# Mutating a nanobody against a bacterial acyl-CoA hydrolase

The starting design is a 123-residue nanobody that sits against a bacterial acyl-CoA hydrolase mainly through CDR2 and CDR3.

Target: MDQQSSDQAGQSASSKPLQVESKYVRETRCFKTSRVFPTDVNNHNTLFGGKLMSYIDDIASITASKLCRVDTVTASTDSVDFLYPINPTDSVTLESFVTWTGRSSMEIFVKVIREDLKTGEKRIAATAFLTFVAIGEDNHKVQVPTVIPETEEEKKLHETAPSRAAMRRQRREESKEFADYLTTEYPWE

Starting nanobody: DVQLVESGGGLVQPGGSLRLSCAASGFTFSIAAMGWFRQAPGKEREFIGGINFRIDITYYAVSVKGRFTISRDNSKNTLYLQMNSLRPEDTAVYYCAASRQNIGVDEDEVDYWGQGTLVTVSS

Predicted starting complex, target first:
């Protein structure tokens, strides 16, 4: 485990090389197909939005685990774009894969495809980018493998990831400054 | 271990060009990615672009895309930064960086840094 669980002389503690240096993007790919039921969609589309976001986070967490094989946490939901309405009679398929990795972080793309079950027509209904971080048993960040893109879509997403990461870093810094002005006091306190 | 030595910096007029070089020596087998950062006076170090040798894809920050080009020699021991259409805001110390894994905007991903080379764009 770590250096404190061993009594052998000369044993090196935490500087061992990464055992898996890279994985193909395809090794992280996950799919989930669900029917849209009336209880999940209403006239105002409010519960639908929350339900879809839950689906997105759930499948992204599985993708993160396929890459790193340790516990992960969602660091941010970087963007969710709703592009096409999803009707109660549609099915939805979510496709999730890792686009880029930092040292302990993973950018994950989720593509949401709706299919009209009567006609077979498909459309991209939503896209999302999320950032997950790999966490060891002691709640420490752990290094993750890099990803190797193969398809043109994967390569494009990989190539553009550093620009998205720069925007996330800037937004995070601005959010910290904004949070300094926020209060936890309720108006009646 | 690994040493990175930049060269090619200097004074250039706006609209001009410069080519920076970064020579890697030592245990270079361990390097999987290389890239360039820059730091203007009083500012944080900024990612410019990089290449991951495993996939042979180059990538660039938005601020330099279309003007700067990263390339390498066949031995993969020298990285180049061709800078065209230079502007006064490109004035900075330019650093070569290398990593055993990957290089992006986070400096924590960098395992080895060069000493830096000064580029001044001024009329």
């Amino acid at each position: 485990m770590d250096q404190q669980s061993s009594d052998q002389a000369g044993q090196s503690a935490s500087s061992k090389p990464l055992q898996v240096e890279s994985k193909y993007v395809r090794e992280t790919r996950c799919f989930k197909t669900s029917r849209v039921f009336p209880t999940d969609v209403n006239n105002h589309n409010t519960l639908f939005g929350g339900k879809l976001m839950s689906y997105i986070d759930d499948i992204a967490s599985i993708t993160a685990s396929k890459l790193c094989r340790v516990d992960t946490v969602t660091a941010s939901t970087d963007s969710v774009d709703f592009l096409y309405p999803i009707n109660p009679t549609d099915s939805v398929t979510l496709e999730s894969f890792v686009t880029w990795t930092g040292r302990s972080s993973m950018e994950i793309f989720v593509k949401v495809i709706r299919e009209d079950l009567k006609t077979g027509e498909k459309r991209i209904a939503a896209t999302a980018f999320l950032t997950f971080v790999a966490i060891g048993e002691d709640n420490h960040k752990v290094q993750v493998p890099t990803v190797i893109p193969e398809t043109e879509e994967e390569k494009k997403l990989h190539e553009t990831a550093p620009s998205r990461a720069a925007m996330r870093r800037q937004r995070r810094e601005e959010s910290k400054e904004f949070a300094d002005y926020l209060t936890t006091e309720y108006p009646w306190e | 271990d690994v040493q990175l030595v930049e060269s090619g910096g200097g004074l250039v007029q706006p609209g001009g060009s410069l080519r920076l070089s970064c020579a890697a020596s030592g245990f270079t087998f361990s390097i999987a990615a290389m890239g360039w950062f820059r730091q203007a006076p009083g500012k944080e170090r900024e990612f410019i672009g990089g290449i991951n040798f495993r996939i042979d894809i180059t990538y660039y920050a938005v601020s330099v895309k279309g003007r700067f080009t990263i390339s390498r020699d066949n031995s993969k021991n020298t990285l180049y930064l061709q800078m065209n259409s230079l502007r006064p805001e490109d004035t900075a110390v330019y650093y070569c960086a290398a990593s055993r894994q990957n290089i992006g905007v986070d400096e924590d991903e960098v395992d080895y840094w060069g000493q830096g080379t000064l580029v001044t764009v001024s009329s």

Numbering is sequential along each chain, with no antibody scheme. All structures and outcomes here are computed predictions, untested by experiment.

In CDR2, Arg54 forms a salt bridge with target Glu21, Ile55 lies against target Ile148 and His158, and Tyr59 rests on target Trp100 and Pro162. In CDR3, Val105 covers target Pro162, Ala165 and Ala166, while Asp108, Glu109 and Asp111 gather around target Arg103. Framework Glu44 pairs with target Arg169.

## I55L/I57T/N102S/V110I

The I55L/I57T/N102S/V110I mutant is predicted to be a weaker binder than the starting design. It alters Ile55 and Asn102, which lies against target Trp100, along with two peripheral residues. The mutant cannot be placed reliably, so its contacts offer no explanation. The start remains our working design.

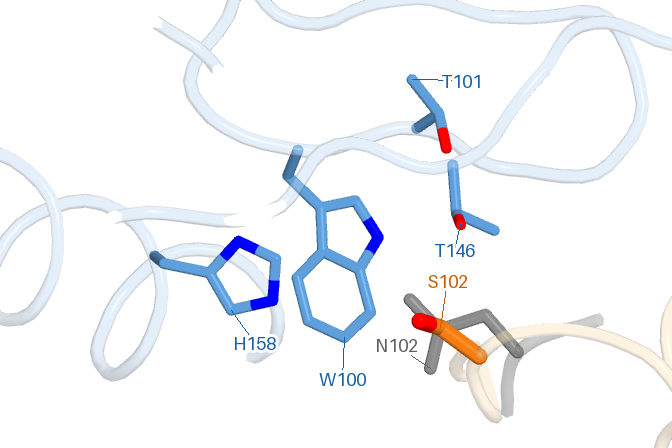
N102S overlaid on the earlier pose near target Trp100 and Thr101, with the old side chain gray, the new one orange and target residues blue. In every panel, a dashed line is a polar contact in that particular model; only those that persist from model to model count as bonds in the text.

## R54Q/Q101L/E109Y

The R54Q/Q101L/E109Y mutant shows reduced predicted binding. It removes the charge that paired with target Glu21, a polar neighbour of target Gln143 and an acid beside target Arg103. Poorer charge complementarity is plausible, but again there is no trustworthy pose to inspect.

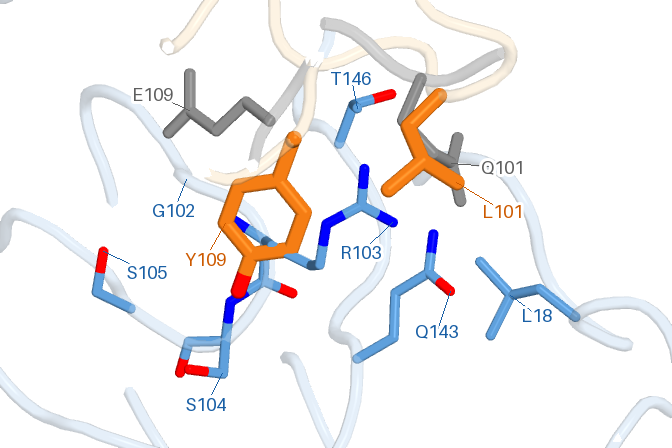
E109Y and Q101L overlaid on the earlier pose, with target Gly102, Arg103 and Gln143.

## V110Q

With V110Q, interaction with the target is expected to be strongly favoured. Val110 only grazed target Arg103, and Gln110 makes no persistent contact, so the effect looks indirect. The nanobody repositions: its Asn52 and Asn102 hydrogen-bond to target Thr146 and Thr101 respectively, Ile57 meets target His158, and Glu44 escapes the like charge of target Glu173. V110Q enters the working design.

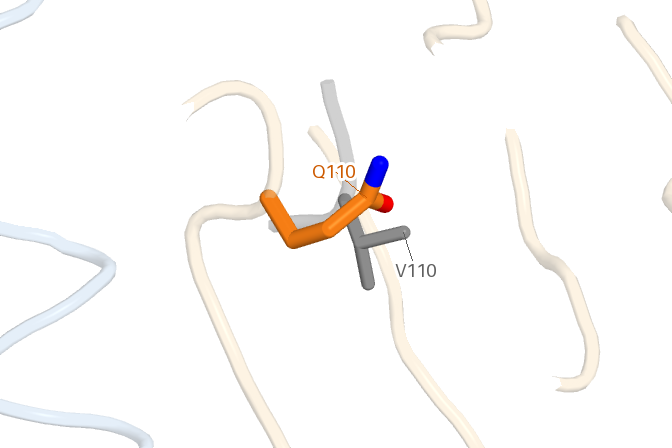
V110Q, with no target residue near enough to draw.

## I57T/E107Y/D108S/Y112Q

This mutant is modelled as a much weaker binder than the working design. Ile57 lay against target Pro149 and His158, whereas the smaller, more polar threonine only skims the surface. Two acids go too, and the shifted pose loses the new hydrogen bonds from binder Asn52 and Asn102. We cannot single out one mutation.

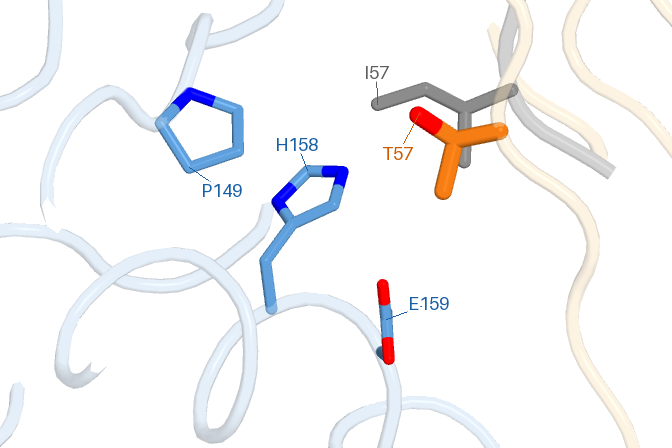
I57T beside target Pro149, His158 and Glu159.

## F29R/S30D/Q101R

The F29R/S30D/Q101R mutant shows improved computed binding. Gln101 touched target Arg103 and hydrogen-bonded to target Gln143. In a shifted pose, the longer Arg101 bonds to the backbone of target Gly102 and Val144 and lies along Gln143 and Thr146. Arginine's several donors suit backbone carbonyls, perhaps offsetting the nearby charge of target Arg103. Neither CDR1 residue holds a contact, though they could contribute indirectly. All three mutations are carried forward.

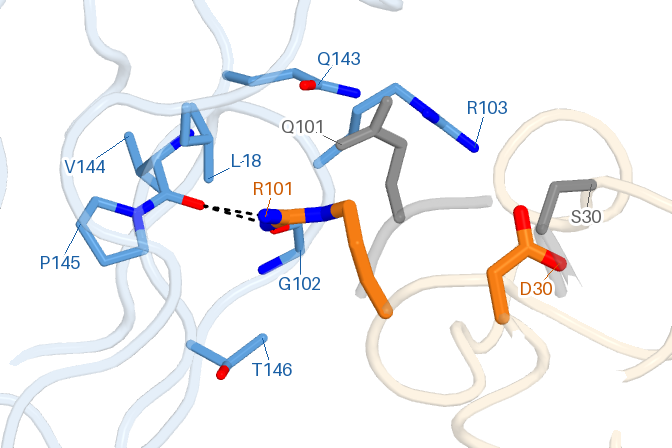
Q101R and S30D, with target Leu18, Gly102, Val144 and Thr146.

## N52D

With N52D, the interaction is predicted to be disfavoured. Neither side chain steadily engages the target here, so any explanation is indirect. Binder Arg54 trades its salt bridge to target Glu21 for a hydrogen bond to Thr146, and binder Ile57 leaves target His158. Asn52 stays.

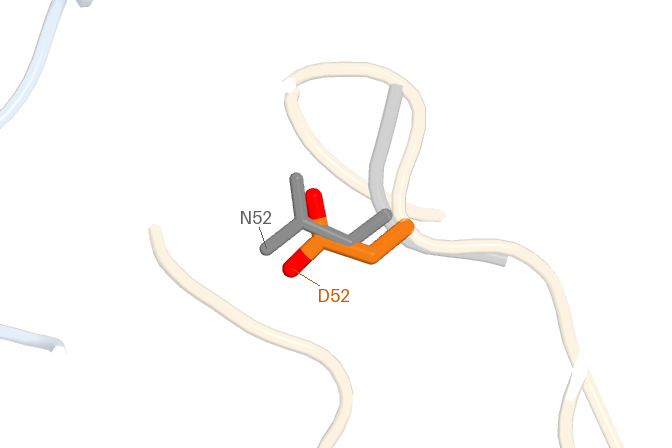
N52D, with no target residue within drawing range.

## E109Q

The E109Q mutant is expected to bind more weakly than the working design. Glu109 hydrogen-bonded to target Arg103, with both residues' backbones involved, while glutamine merely brushes it. Binder Arg101 also loses its bond to target Gly102. Since the two side chains are similar in size, the carboxylate probably matters.

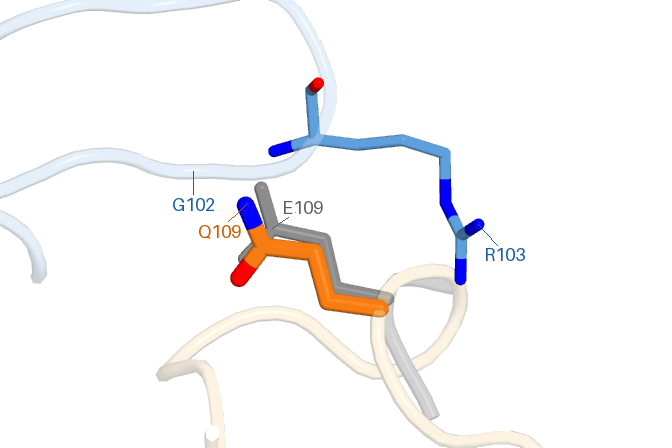
E109Q beside target Gly102 and Arg103.

## V105W

The V105W mutant shows sharply reduced predicted binding. Valine fitted against target Pro162 and Ala165; tryptophan spans Trp100 and Pro162 instead. The nanobody moves, and its Arg101 loses its backbone hydrogen bonds, suggesting that the indole is too bulky for this close approach to the helix.

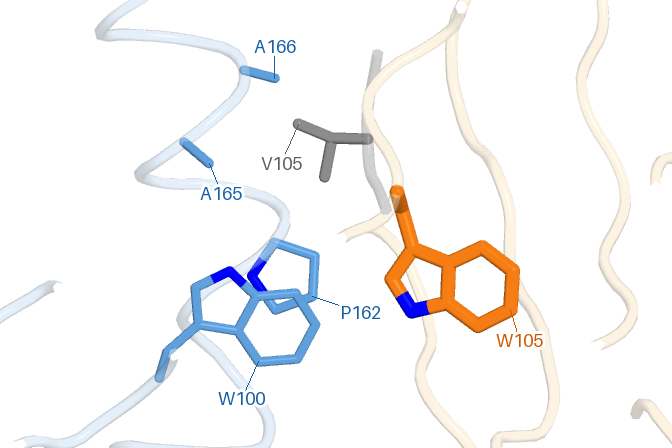
V105W with target Trp100, Pro162, Ala165 and Ala166.

## N102D

With N102D, the modelled interaction is disfavoured. Asparagine lay against target Trp100, and aspartate instead hydrogen-bonds to target His158. Meanwhile, binder Arg54 loses its salt bridge and binder Lys65 approaches the like charge of target Lys156. The new bond apparently does not cover these costs.

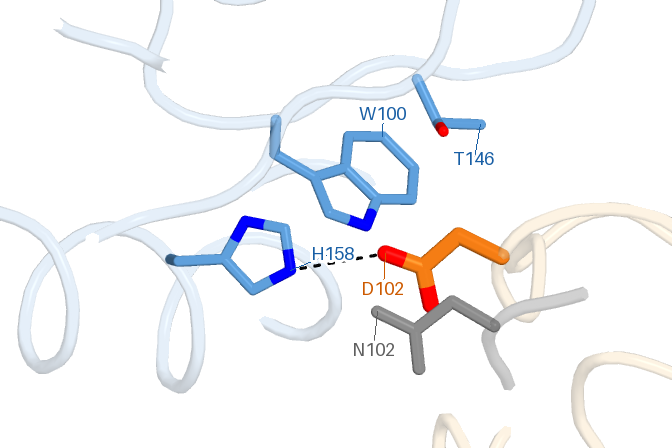
N102D among target Trp100, Thr146 and His158.

## V105Y

The V105Y mutant is predicted to be a far weaker binder than the working design. Tyrosine reaches target Ala165 and Ala166 but gives up valine's contact with Pro162. As with tryptophan, a large ring seems ill matched to this patch of small, nonpolar residues.

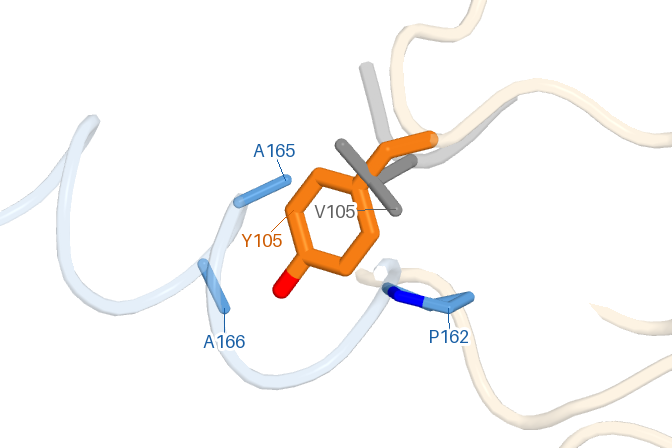
V105Y against target Pro162, Ala165 and Ala166.

## R101Y/V105A/E109D

The R101Y/V105A/E109D mutant shows greatly reduced computed binding. Locally, little explains it: Tyr101 hydrogen-bonds extensively, including to target Gly102 and Val144, Ala105 still meets the helix, and Asp109 keeps the bonds to target Arg103. However, binder Tyr59 and Asn102 both come off target Trp100, which may matter more. Plentiful contacts at the mutated sites need not improve the whole interface.

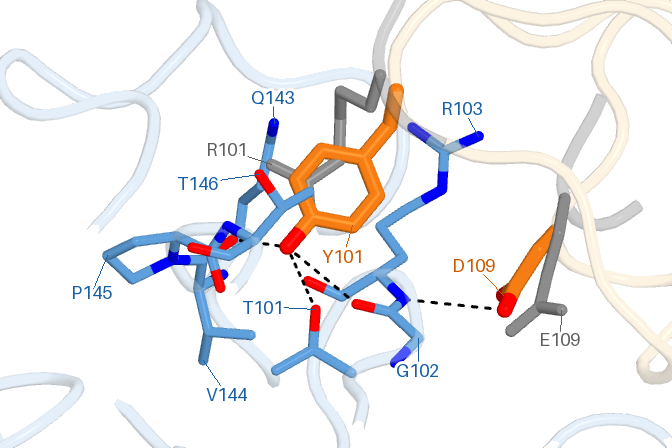
R101Y and E109D, with target Gly102, Arg103, Val144 and Thr146.

## N102Q/D108P/E109S

With N102Q/D108P/E109S, binding is expected to be disfavoured. Gln102 stays on target Trp100 and adds a bond to the Thr101 backbone, while binder position 108 remains peripheral. The short Ser109 loses glutamate's bonds to target Arg103, and binder Asp106 loses a salt bridge to target Arg169. Either loss could contribute.

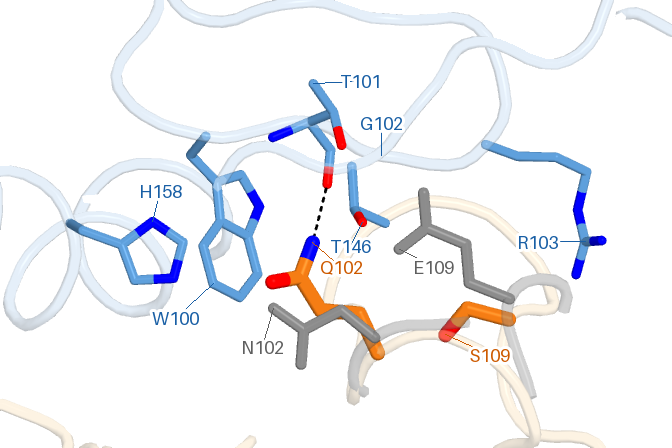
N102Q and E109S, with target Trp100, Thr101 and Arg103.

## T28I/A32G/N52D/Q110N

This mutant is modelled as a stronger binder than the working design. Positions 28, 32 and 52 hold no lasting contact before or after, and 110 still just grazes target Arg103. The pose adjusts, bringing binder Arg54 and Asn102 onto target Thr146 and bonding Asn102 to the target Thr101 backbone. N52D alone produced some of these changes yet fared worse, so the benefit presumably depends on its companions. All four join the working design.

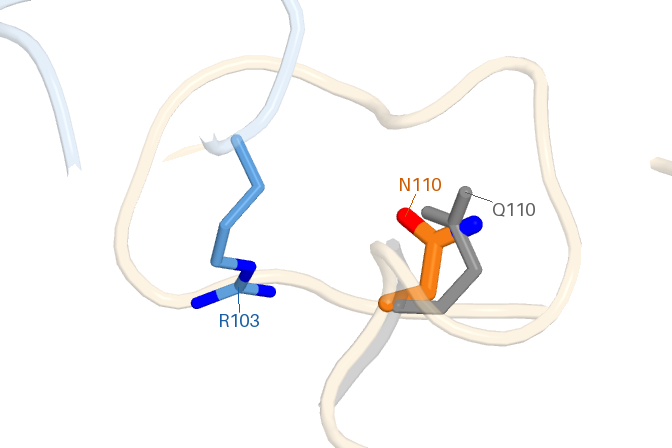
Q110N near target Arg103, with the old binder overlaid on the new pose.

## Y59R

The Y59R mutant shows much lower predicted binding. Tyrosine lay across target Trp100, His158, Glu159 and Pro162 and hydrogen-bonded to His158. Arginine keeps most of this, including the bond, but neither it nor binder Ile57 now packs against that histidine. A rigid aromatic ring probably fills the site better than a flexible, charged chain.

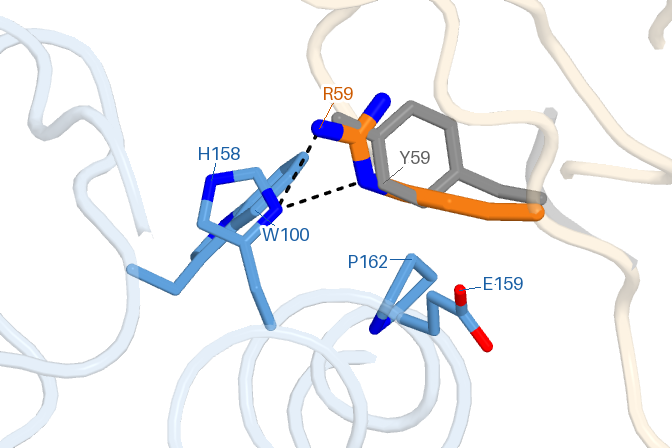
Y59R among target Trp100, His158, Glu159 and Pro162.

## R29S/D30S/E109D/N110K

With R29S/D30S/E109D/N110K, the computed interaction is strongly disfavoured. Ser30 settles against target Leu18, but in the shifted pose Asp109 loses glutamate's bonds to target Arg103, and Lys110 finds no stable partner. Aspartate kept those bonds in an earlier mutant, so its shorter reach is unlikely to be the whole explanation.

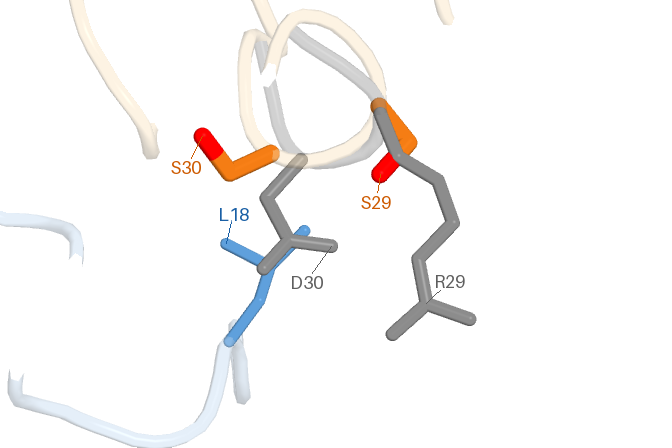
R29S and D30S near target Leu18, with the old binder overlaid on the new pose.

## N102R

The N102R mutant is expected to be a weaker binder than the working design. Arginine preserves the bond to the target Thr101 backbone but moves from Thr146 to Gly102. The pose changes, and binder Arg101 and Glu109 both lose contacts with that glycine, as though crowded out by the longer side chain.

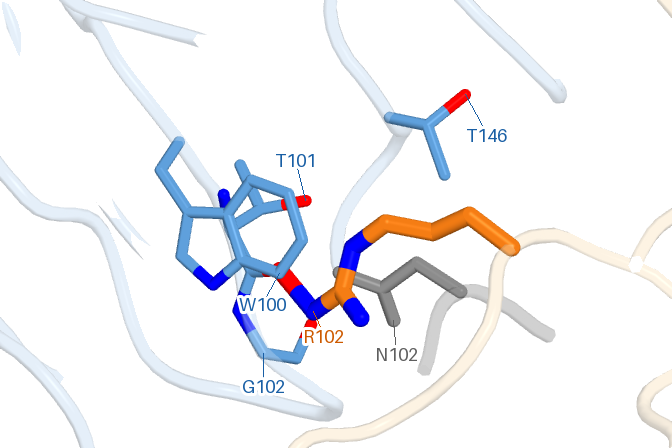
N102R with target Thr101, Gly102 and Thr146.

## N110Q

The N110Q mutant shows a large drop in predicted binding. Both amides only brush target Arg103, so local contacts do not account for it. Farther away, binder Ile57 lifts off target Pro149 and His158, and binder Arg101 off target Thr146. Glutamine was a great improvement over valine earlier, which suggests that this position tunes the pose in a way that depends on the surrounding sequence.

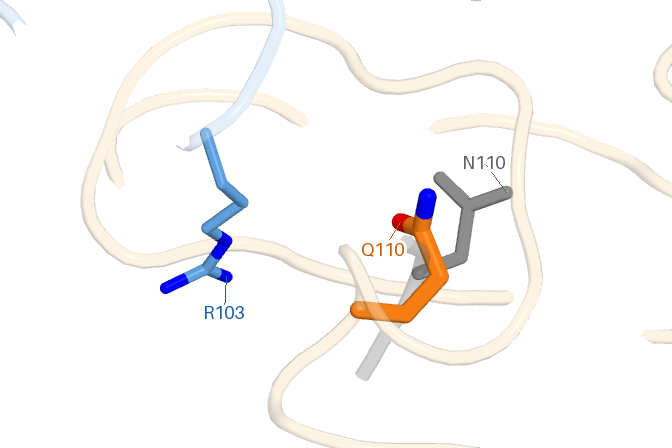
N110Q beside target Arg103.

## R101Y

With R101Y, the interaction is predicted to be disfavoured. Tyrosine lies against target Val20, Arg103, Gln143 and Thr146 but lacks arginine's bonds to the target backbone. It made such bonds in the earlier triple mutant, which also fared worse, so their loss may be only part of the reason. Arg101 stays.

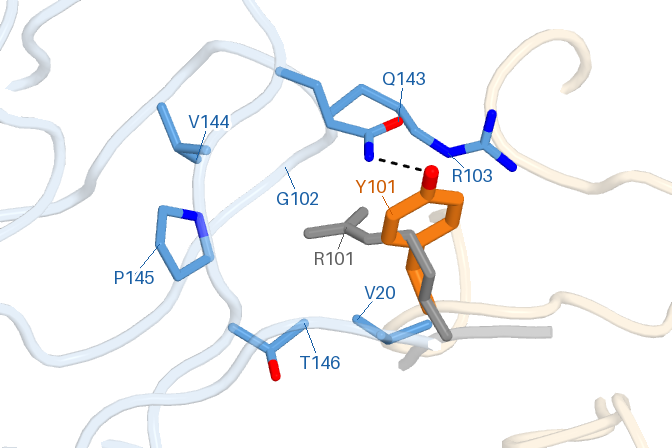
R101Y with target Val20, Arg103, Gln143 and Thr146.

## The final design and what the target wants

The best design overall carries T28I/F29R/S30D/A32G/N52D/Q101R/V110N. It is predicted to bind far better than the start, with a confidently modelled interface.

Final nanobody: DVQLVESGGGLVQPGGSLRLSCAASGFIRDIGAMGWFRQAPGKEREFIGGIDFRIDITYYAVSVKGRFTISRDNSKNTLYLQMNSLRPEDTAVYYCAASRRNIGVDEDENDYWGQGTLVTVSS

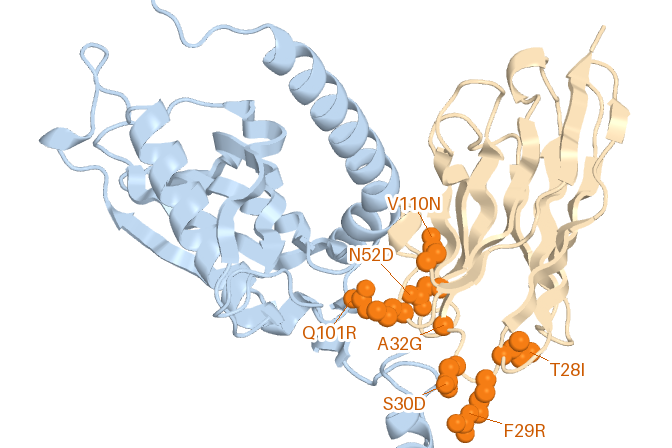
The final complex, with the target pale blue, the binder pale orange and side chains that differ from the start as orange spheres.

The predictions favour closely fitted nonpolar contacts around target Trp100 and the neighbouring helical surface. On the binder, that means aromatic Tyr59 against target Trp100, His158 and Pro162, and compact Val105 on target Pro162, Ala165 and Ala166. Binder Phe47, Ile55 and Ile57 extend the patch over target Pro162, Ile148 and Pro149 respectively.

Alongside it, they favour polar groups that reach the target backbone: binder Arg101 to Gly102 and Val144, a small neutral amide at binder 102 to Thr101, and binder Glu109 to Arg103. Binder Asp106 and Asp111 supply acids for target Arg169 and Arg103, while binder Arg54 hydrogen-bonds to target Thr146.

On the binder, the predictions argue against large aromatics at 105, arginine at 59, tyrosine at 101, aspartate or arginine at 102, and replacing Glu109. They prefer asparagine to glutamine at 110 in the final sequence, a reminder that a residue with almost no target contact can still strongly affect predicted binding.